# Swapping residues in a minibinder against a Panacea domain-containing protein

The target was a Panacea domain-containing protein from an uncultured Megasphaera species, possibly just one domain of it.

Target sequence: MSYTAKEVAKWFLNYNQYEQKVYGDTEYISDSKLQKLLYYAYGAYLAIYDQRLFDEPIQAGQHGPFVQSVYEAYKHFGLKGITEFEPLQEVFSEQAQSVLQWVYENFGQYTAWALRNMTHAEDPWQEAIANSAMSDAAIVAFFQRNYVEVV

Starting binder: VVDEDGSFRLRDFTEEELIEALRRAFETVPEDAAERGEGITEEEVEETEARILRQRARVRARRRR

Predicted structure:
Amino acid sequence: MSYTAKEVAKWFLNYNQYEQKVYGDTEYISDSKLQKLLYYAYGAYLAIYDQRLFDEPIQAGQHGPFVQSVYEAYKHFGLKGITEFEPLQEVFSEQAQSVLQWVYENFGQYTAWALRNMTHAEDPWQEAIANSAMSDAAIVAFFQRNYVEVV
Amino acid sequence: VVDEDGSFRLRDFTEEELIEALRRAFETVPEDAAERGEGITEEEVEETEARILRQRARVRARRRR
């Protein structure tokens, strides 16, 4: 099953808000960082479950992977952290939630800049035509090679 | 995270692996690209390393329960 990219983005933002309430030292997520988290979630879900987390294309932008609809939703924050926390409209499956938590725990501590540079060094972004959709095949191959292991 | 058949999982990262990925990201920044809007500095790298360690401690605490 798939979700909208915006709904996945809302999950990350709500989780970020939760962490701020619990620990008090977490920075807000910028649009740029949110885009990278979406990319890693999409790639991980595709690599482990062979399903698209969302159907919107991920574009190979100058500053790394991005999803246009999410950019449009949050671009008014500019470079600042997003402080808009909308309630989820859908229930994420246990599988999807597990992947989203894995992404947040393993990539969520990086800055937007660090994530940008990481994606620039990875085959899916490098192989894409600039500002065009990144290939699912390239994403799967990279994620399976680097993030999936035999139990 | 384990696939439907239980044969594959998303791998766990060590603190060392997370920090190494950060270090590589820092090393690949072109000087001209980083000079202005990027703002990446050694201080920011050190702050991010500290964040990694805190986040991993929180993850370990949650799993230990």

Every structure and effect below came from a computational model, so treat them as plausible predictions that no experiment has checked.

## Phenylalanine 8 to isoleucine

In the starting design, the first template, Phe8 lay on the binder's strand against target Val148 and Val150. With isoleucine there, predicted binding was essentially unchanged, and the template stayed. Ile8 kept target Val148 and traded Val150 for Ile48, so one hydrophobic contact probably made up for another.

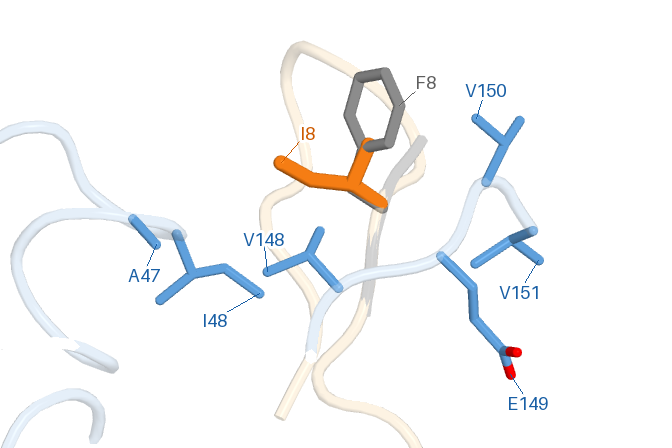
Phenylalanine 8 (gray) to isoleucine (orange), with target residues including Ile48, Val148 and Val150 in blue. In every panel, a dashed line is a polar contact in that particular model; the description keeps to bonds found in a majority of the models.

## Valine 2 to glutamate

Binder Val2, in the N-terminal loop, hydrogen-bonded through its backbone to target Tyr49. The glutamate mutant was a comparable predicted binder and was not kept. The bond survived, as backbone bonds often do, although binder Ile52 lost touch with target Tyr110.

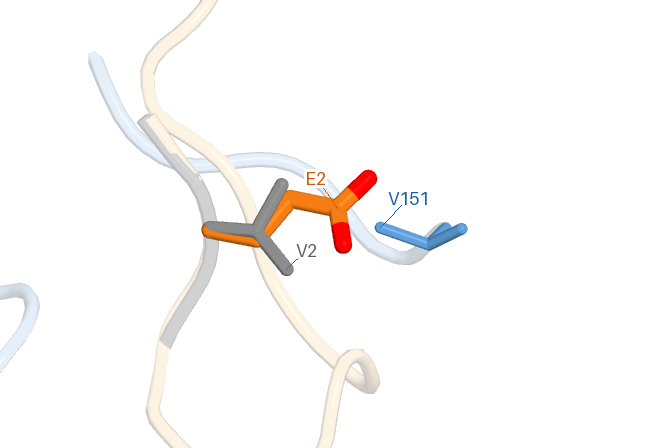
Valine 2 to glutamate, near target Val151.

## Leucine 10 to histidine

Leu10, on the binder's strand, nestled among target Ala44, Ile48 and Trp102. Histidine was predicted to diminish binding sharply and was dropped. The mutant could not be placed reliably on the target, plausibly because a polar ring suited this greasy patch poorly.

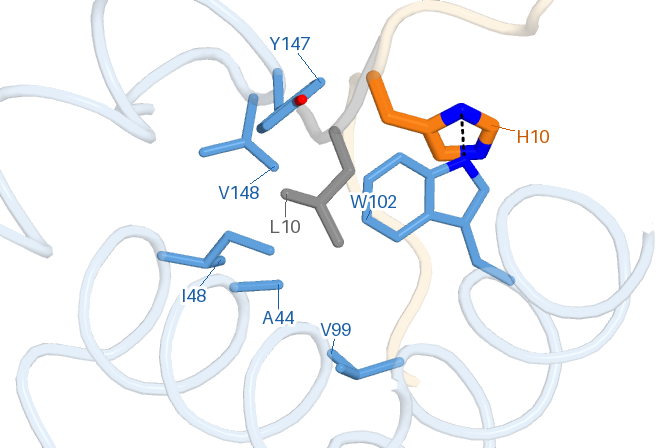
Leucine 10 to histidine, among target Ala44, Ile48, Val99 and Trp102.

## Serine 7 to glycine and phenylalanine 26 to arginine

Binder Ser7 paired backbone to backbone with target Val151, while Phe26, in the binder's first helix, leaned on target Trp113. The double mutant was a better predicted binder and became the template.

Gly7 kept the strand pairing, and Arg26 only grazed Trp113. Binder Leu10 gained target Val99, while binder Val1 let go of target Tyr49, Ser98 and Val99. These contacts did not clearly explain the gain, and neither swap could be credited alone.

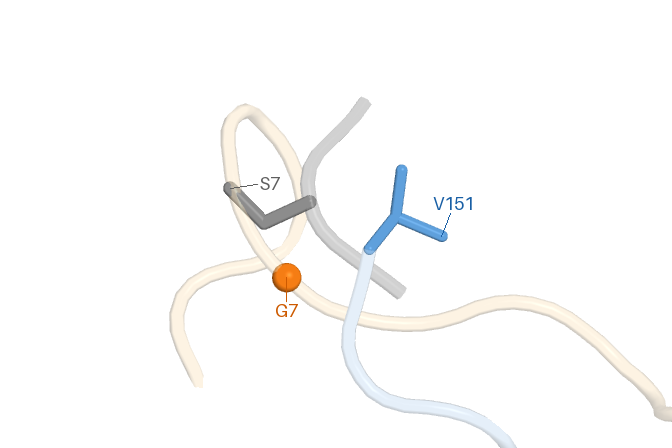
Serine 7 to glycine, beside target Val151.

## Aspartate 3 to asparagine

Binder Asp3 had no stable target contact in this template. Asparagine left predicted binding about the same and was not adopted. It hydrogen-bonded to the backbone of target Ile48 and touched Ile48 and Tyr49, and binder Val1 regained its contacts. Lost salt bridges, from binder Arg54 and Arg62 to target Asp25 and Glu19 respectively, may have offset this.

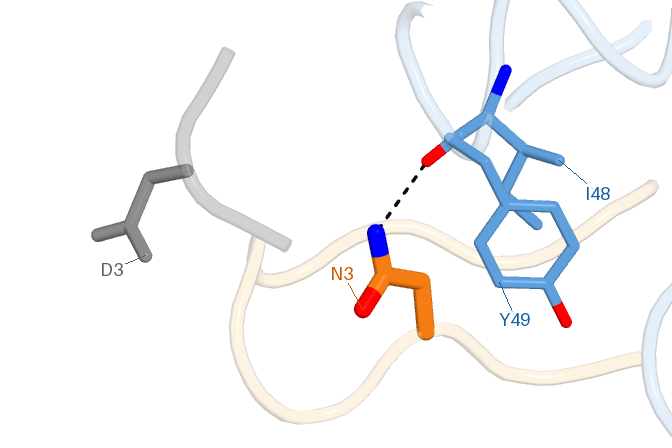
Aspartate 3 to asparagine near target Ile48 and Tyr49, with the old binder overlaid on the new pose.

## Arginine 51 to leucine

From the binder's third helix, Arg51 hydrogen-bonded to the backbone of target Gln109. Leucine was expected to reduce affinity, so arginine stayed. Leu51 hardly reached Gln109, and binder Ala25 exchanged its hydrogen bond to target Asn117 for packing. The position probably needed a long side chain with a polar tip.

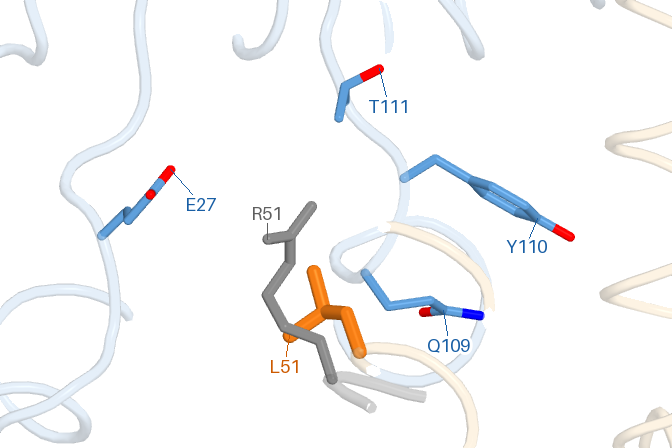
Arginine 51 to leucine, with target Glu27, Gln109 and Tyr110.

## Leucine 10 to histidine, revisited

Binder Leu10 now touched target Val99 as well as Ala44, Ile48 and Trp102. Histidine again gave a far poorer predicted binder and was discarded. No trustworthy pose emerged, which reinforced the suspicion that this patch disfavored polar groups.

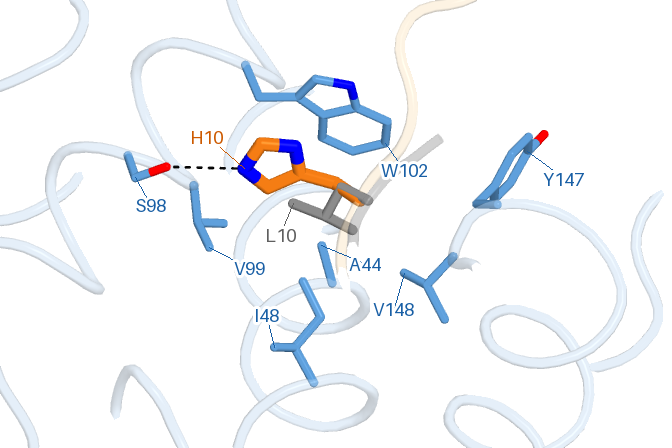
Leucine 10 to histidine, with target Ala44, Ile48, Ser98, Val99 and Trp102.

## Phenylalanine 13 to asparagine

Phe13, in the loop after the binder's strand, rested against target Trp102, Asn106 and Tyr147. Predicted binding was reduced with asparagine, and the template stood. Asn13 made only a backbone hydrogen bond to Asn106. New hydrogen bonds from binder Arg11 and Asp12 apparently could not replace the aromatic packing.

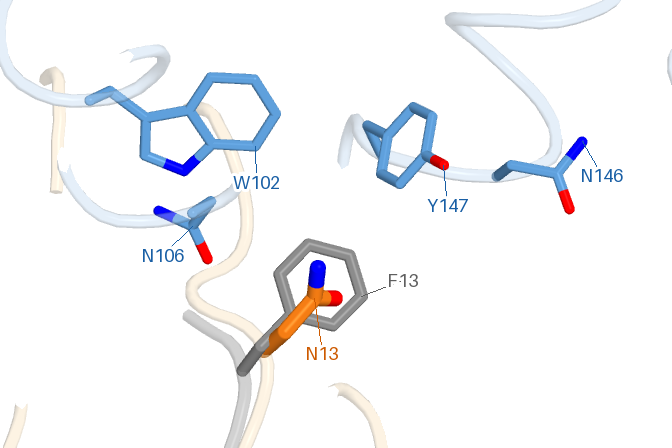
Phenylalanine 13 to asparagine, near target Trp102, Asn106 and Tyr147.

## Leucine 18 to alanine

In the binder's first helix, Leu18 touched target Asn106 and hydrogen-bonded through its backbone to target Tyr110. Alanine was predicted to boost binding, and this mutant became the template.

Ala18 kept only the backbone bond. Binder Arg11 gained a hydrogen bond to the backbone of target Asn146, and binder Asp12 gained one to Asn106, despite nearing the like-charged target Glu105. Removing bulk may have let that loop settle closer.

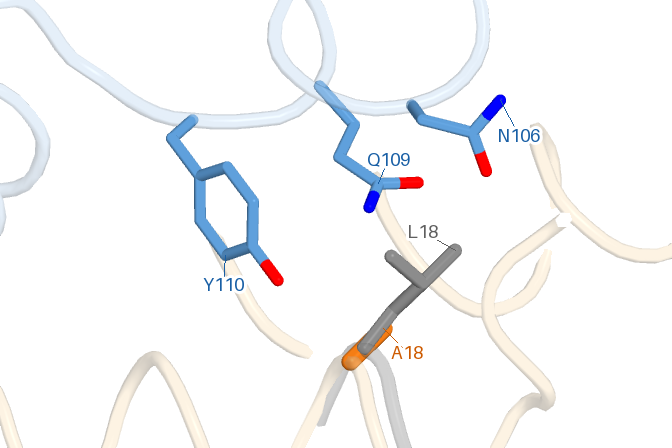
Leucine 18 to alanine, with target Asn106, Gln109 and Tyr110.

## Arginine 56 to histidine

Arg56, in the binder's third helix, hydrogen-bonded to target Asn106, Gln109 and the backbone of Glu105. Histidine was expected to reduce affinity greatly and was rejected. Of those bonds, only the one to Gln109 remained, and binder Arg63 lost its salt bridge to Glu105. Histidine likely lacked the reach and the donors to sustain this network.

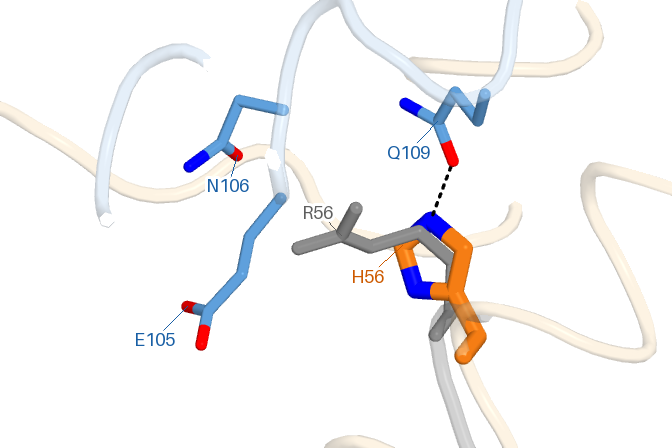
Arginine 56 to histidine, facing target Glu105, Asn106 and Gln109.

## Glutamate 38 to aspartate

Glu38, in a binder loop, just brushed target Trp113. Shortening it to aspartate made no real difference to predicted binding, so the template was retained. Asp38 did settle against Trp113, but a small charged side chain probably gained little from an aromatic surface.

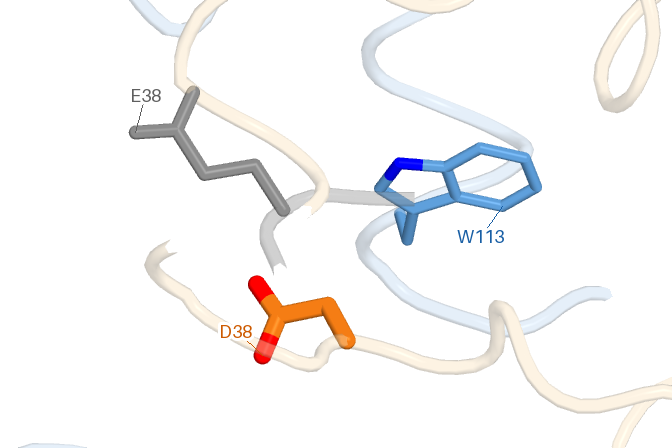
Glutamate 38 to aspartate beside target Trp113, with the old binder overlaid on the new pose.

## Valine 2 to glutamate, revisited

By now binder Val2 had no consistent partner on the target. Predicted binding was again unchanged by glutamate, and valine stayed. Glu2 found no partner either, suggesting that this position contributed little.

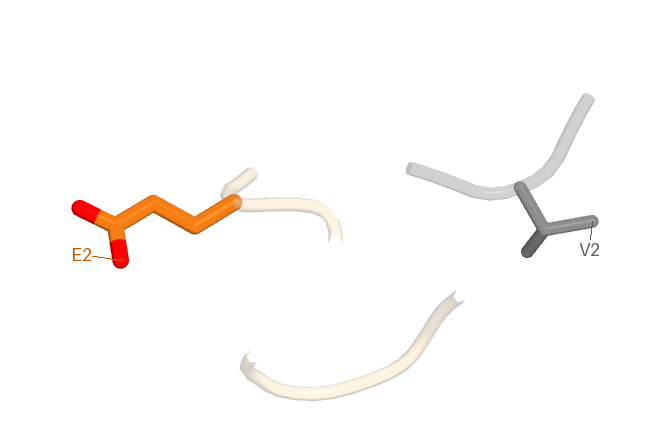
Valine 2 to glutamate, with the old binder overlaid on the new pose and no target residue near enough to draw.

## Phenylalanine 13 to tryptophan

Binder Phe13 now sat among target Phe107, Tyr110 and Tyr147, with its backbone bonded to target Asn106. The tryptophan mutant was a poorer predicted binder and was set aside. Trp13 kept all those contacts and added packing against Asn106, while binder Gln55 lost a hydrogen bond to target Glu105. The contacts offered no clear explanation, though the larger ring may have strained the fit.

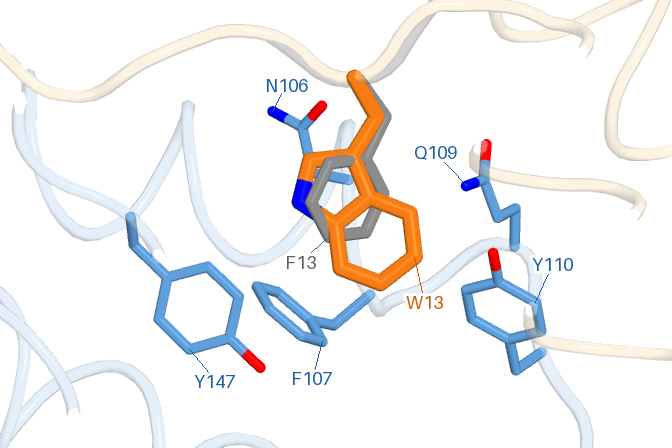
Phenylalanine 13 to tryptophan, among target Asn106, Phe107, Tyr110 and Tyr147.

## Glutamine 55 to methionine

Gln55, in the binder's third helix, lay against target Glu105 and Gln109 and hydrogen-bonded to the Glu105 backbone. Methionine was expected to enhance affinity and entered the template.

Met55 gave up the hydrogen bond but extended the packing to target Tyr104, so a flexible nonpolar chain probably suited this spot. Binder Arg58 also gained a salt bridge to target Glu19.

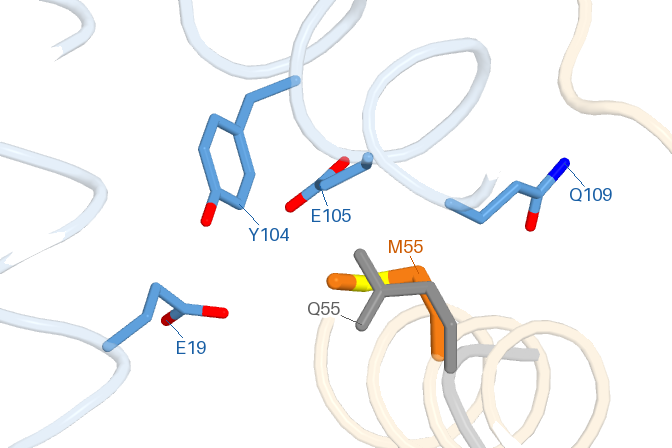
Glutamine 55 to methionine, with target Glu19, Tyr104, Glu105 and Gln109.

## Arginine 9 to lysine and arginine 51 to lysine

Binder Arg9 held target Glu149 through strand pairing, packing and a salt bridge, and touched target Val151. Binder Arg51 engaged target Gln109 and formed a salt bridge with Glu27, close to Lys33. With both lysines, predicted binding was about level, and the arginines stayed.

Lys9 kept only the pairing and the Val151 contact, and Lys51 only the salt bridge. Given the earlier leucine mutant, positive charge may have been what mattered most at position 51.

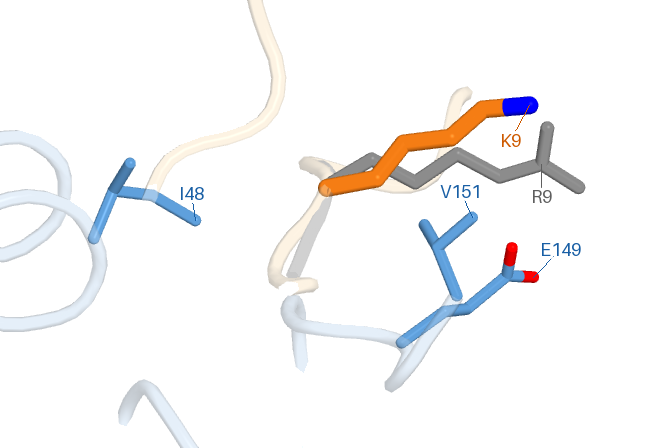
Arginine 9 to lysine, with target Ile48, Glu149 and Val151.

## Aspartate 12 to proline

Asp12, in the loop following the binder's strand, hydrogen-bonded to target Asn106 and sat near the negative charge of target Glu105. Proline was predicted to diminish binding and was not kept. It only skimmed target Trp102 and Asn106, and binder Arg62 and Arg63 lost bonds to target Tyr23 and Glu105 respectively. The lost bonds and a stiffer loop probably outweighed any relief from repulsion.

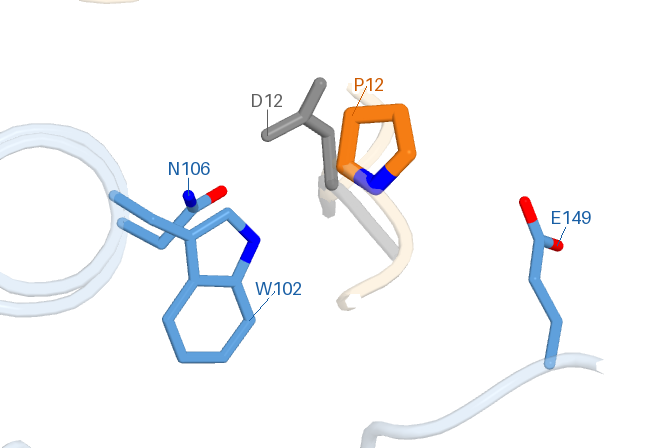
Aspartate 12 to proline, near target Trp102, Asn106 and Glu149.

## Isoleucine 52 to leucine and arginine 63 to lysine

In the binder's third helix, Ile52 rested on target Gln109 and Tyr110, and Arg63 formed a salt bridge with target Glu105. Predicted binding was greatly reduced in the double mutant, leaving the template in place. Leu52 kept the same partners, but Lys63 had none, and binder Leu22 and Arg26 came away from target Trp113. The lost bridge or a shifted helix could have been responsible, but neither swap was tested alone.

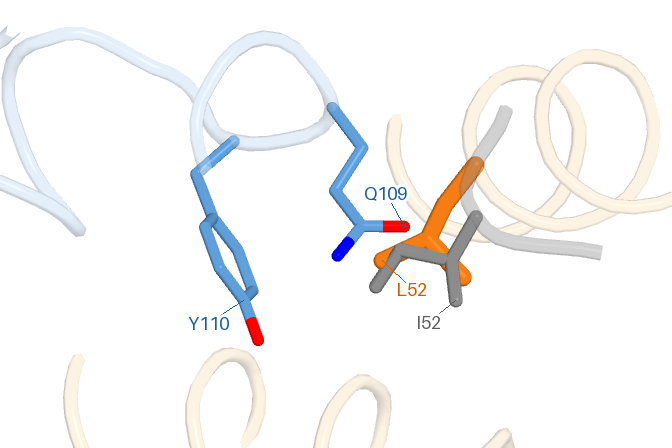
Isoleucine 52 to leucine, against target Gln109 and Tyr110.

## Leucine 10 to phenylalanine and valine 29 to tyrosine

Binder Leu10 occupied the patch of target Ala44, Ile48, Val99 and Trp102, while Val29, in a binder loop, scarcely met target Asn117. Together the swaps made a poorer predicted binder and were dropped. Phe10 kept the patch and added target Val148, and Tyr29 lay against Asn117. The contacts did not explain the decline, although either ring might have caused crowding.

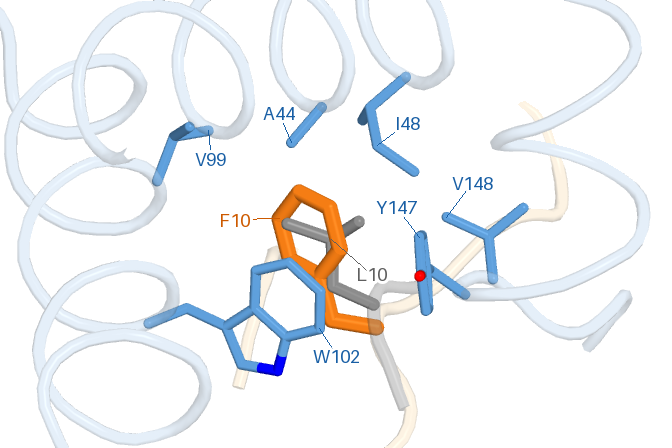
Leucine 10 to phenylalanine, among target Ala44, Ile48, Val99, Trp102 and Val148.

## The best design and what the predictions favored

The best design carried serine 7 to glycine, phenylalanine 26 to arginine, leucine 18 to alanine and glutamine 55 to methionine. It was a far better predicted binder than the start, with a confidently modelled interface.

Final binder: VVDEDGGFRLRDFTEEEAIEALRRARETVPEDAAERGEGITEEEVEETEARILRMRARVRARRRR

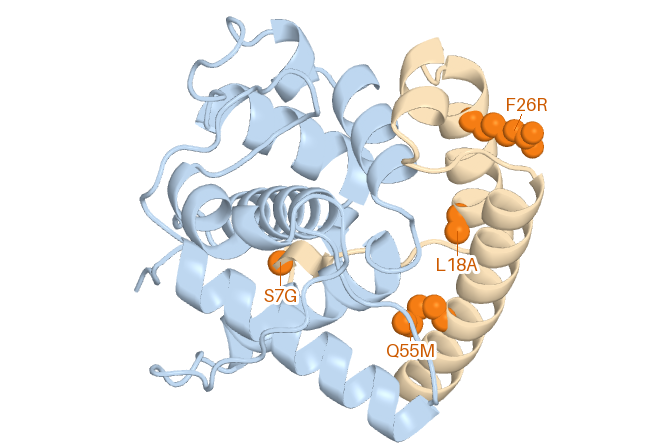
The final complex, with the target pale blue, the binder pale orange and side chains that differ from the start as orange spheres.

The predictions favored a binder whose residues 7 to 11 paired with the backbone of target Tyr147, Glu149 and Val151. Leucine suited binder position 10, in the hydrophobic patch by target Trp102, and phenylalanine suited position 13, among target Phe107, Tyr110 and Tyr147. Small alanine was preferred at position 18, while binder Leu22, Arg26 and Ile40 covered target Trp113.

Along the binder's third helix, they favored a positive charge at 51, methionine at 55 and arginine's hydrogen bonds at 56, with arginines 58, 62 and 63 facing target Glu19, Asp25 and Glu105. Binder positions 2, 3, 8 and 38 tolerated the swaps tried.

The predictions argued against histidine at binder position 10 or 56, asparagine or tryptophan at 13, proline at 12 and leucine at 51. They also disfavored pairing Leu52 with Lys63, or Phe10 with Tyr29.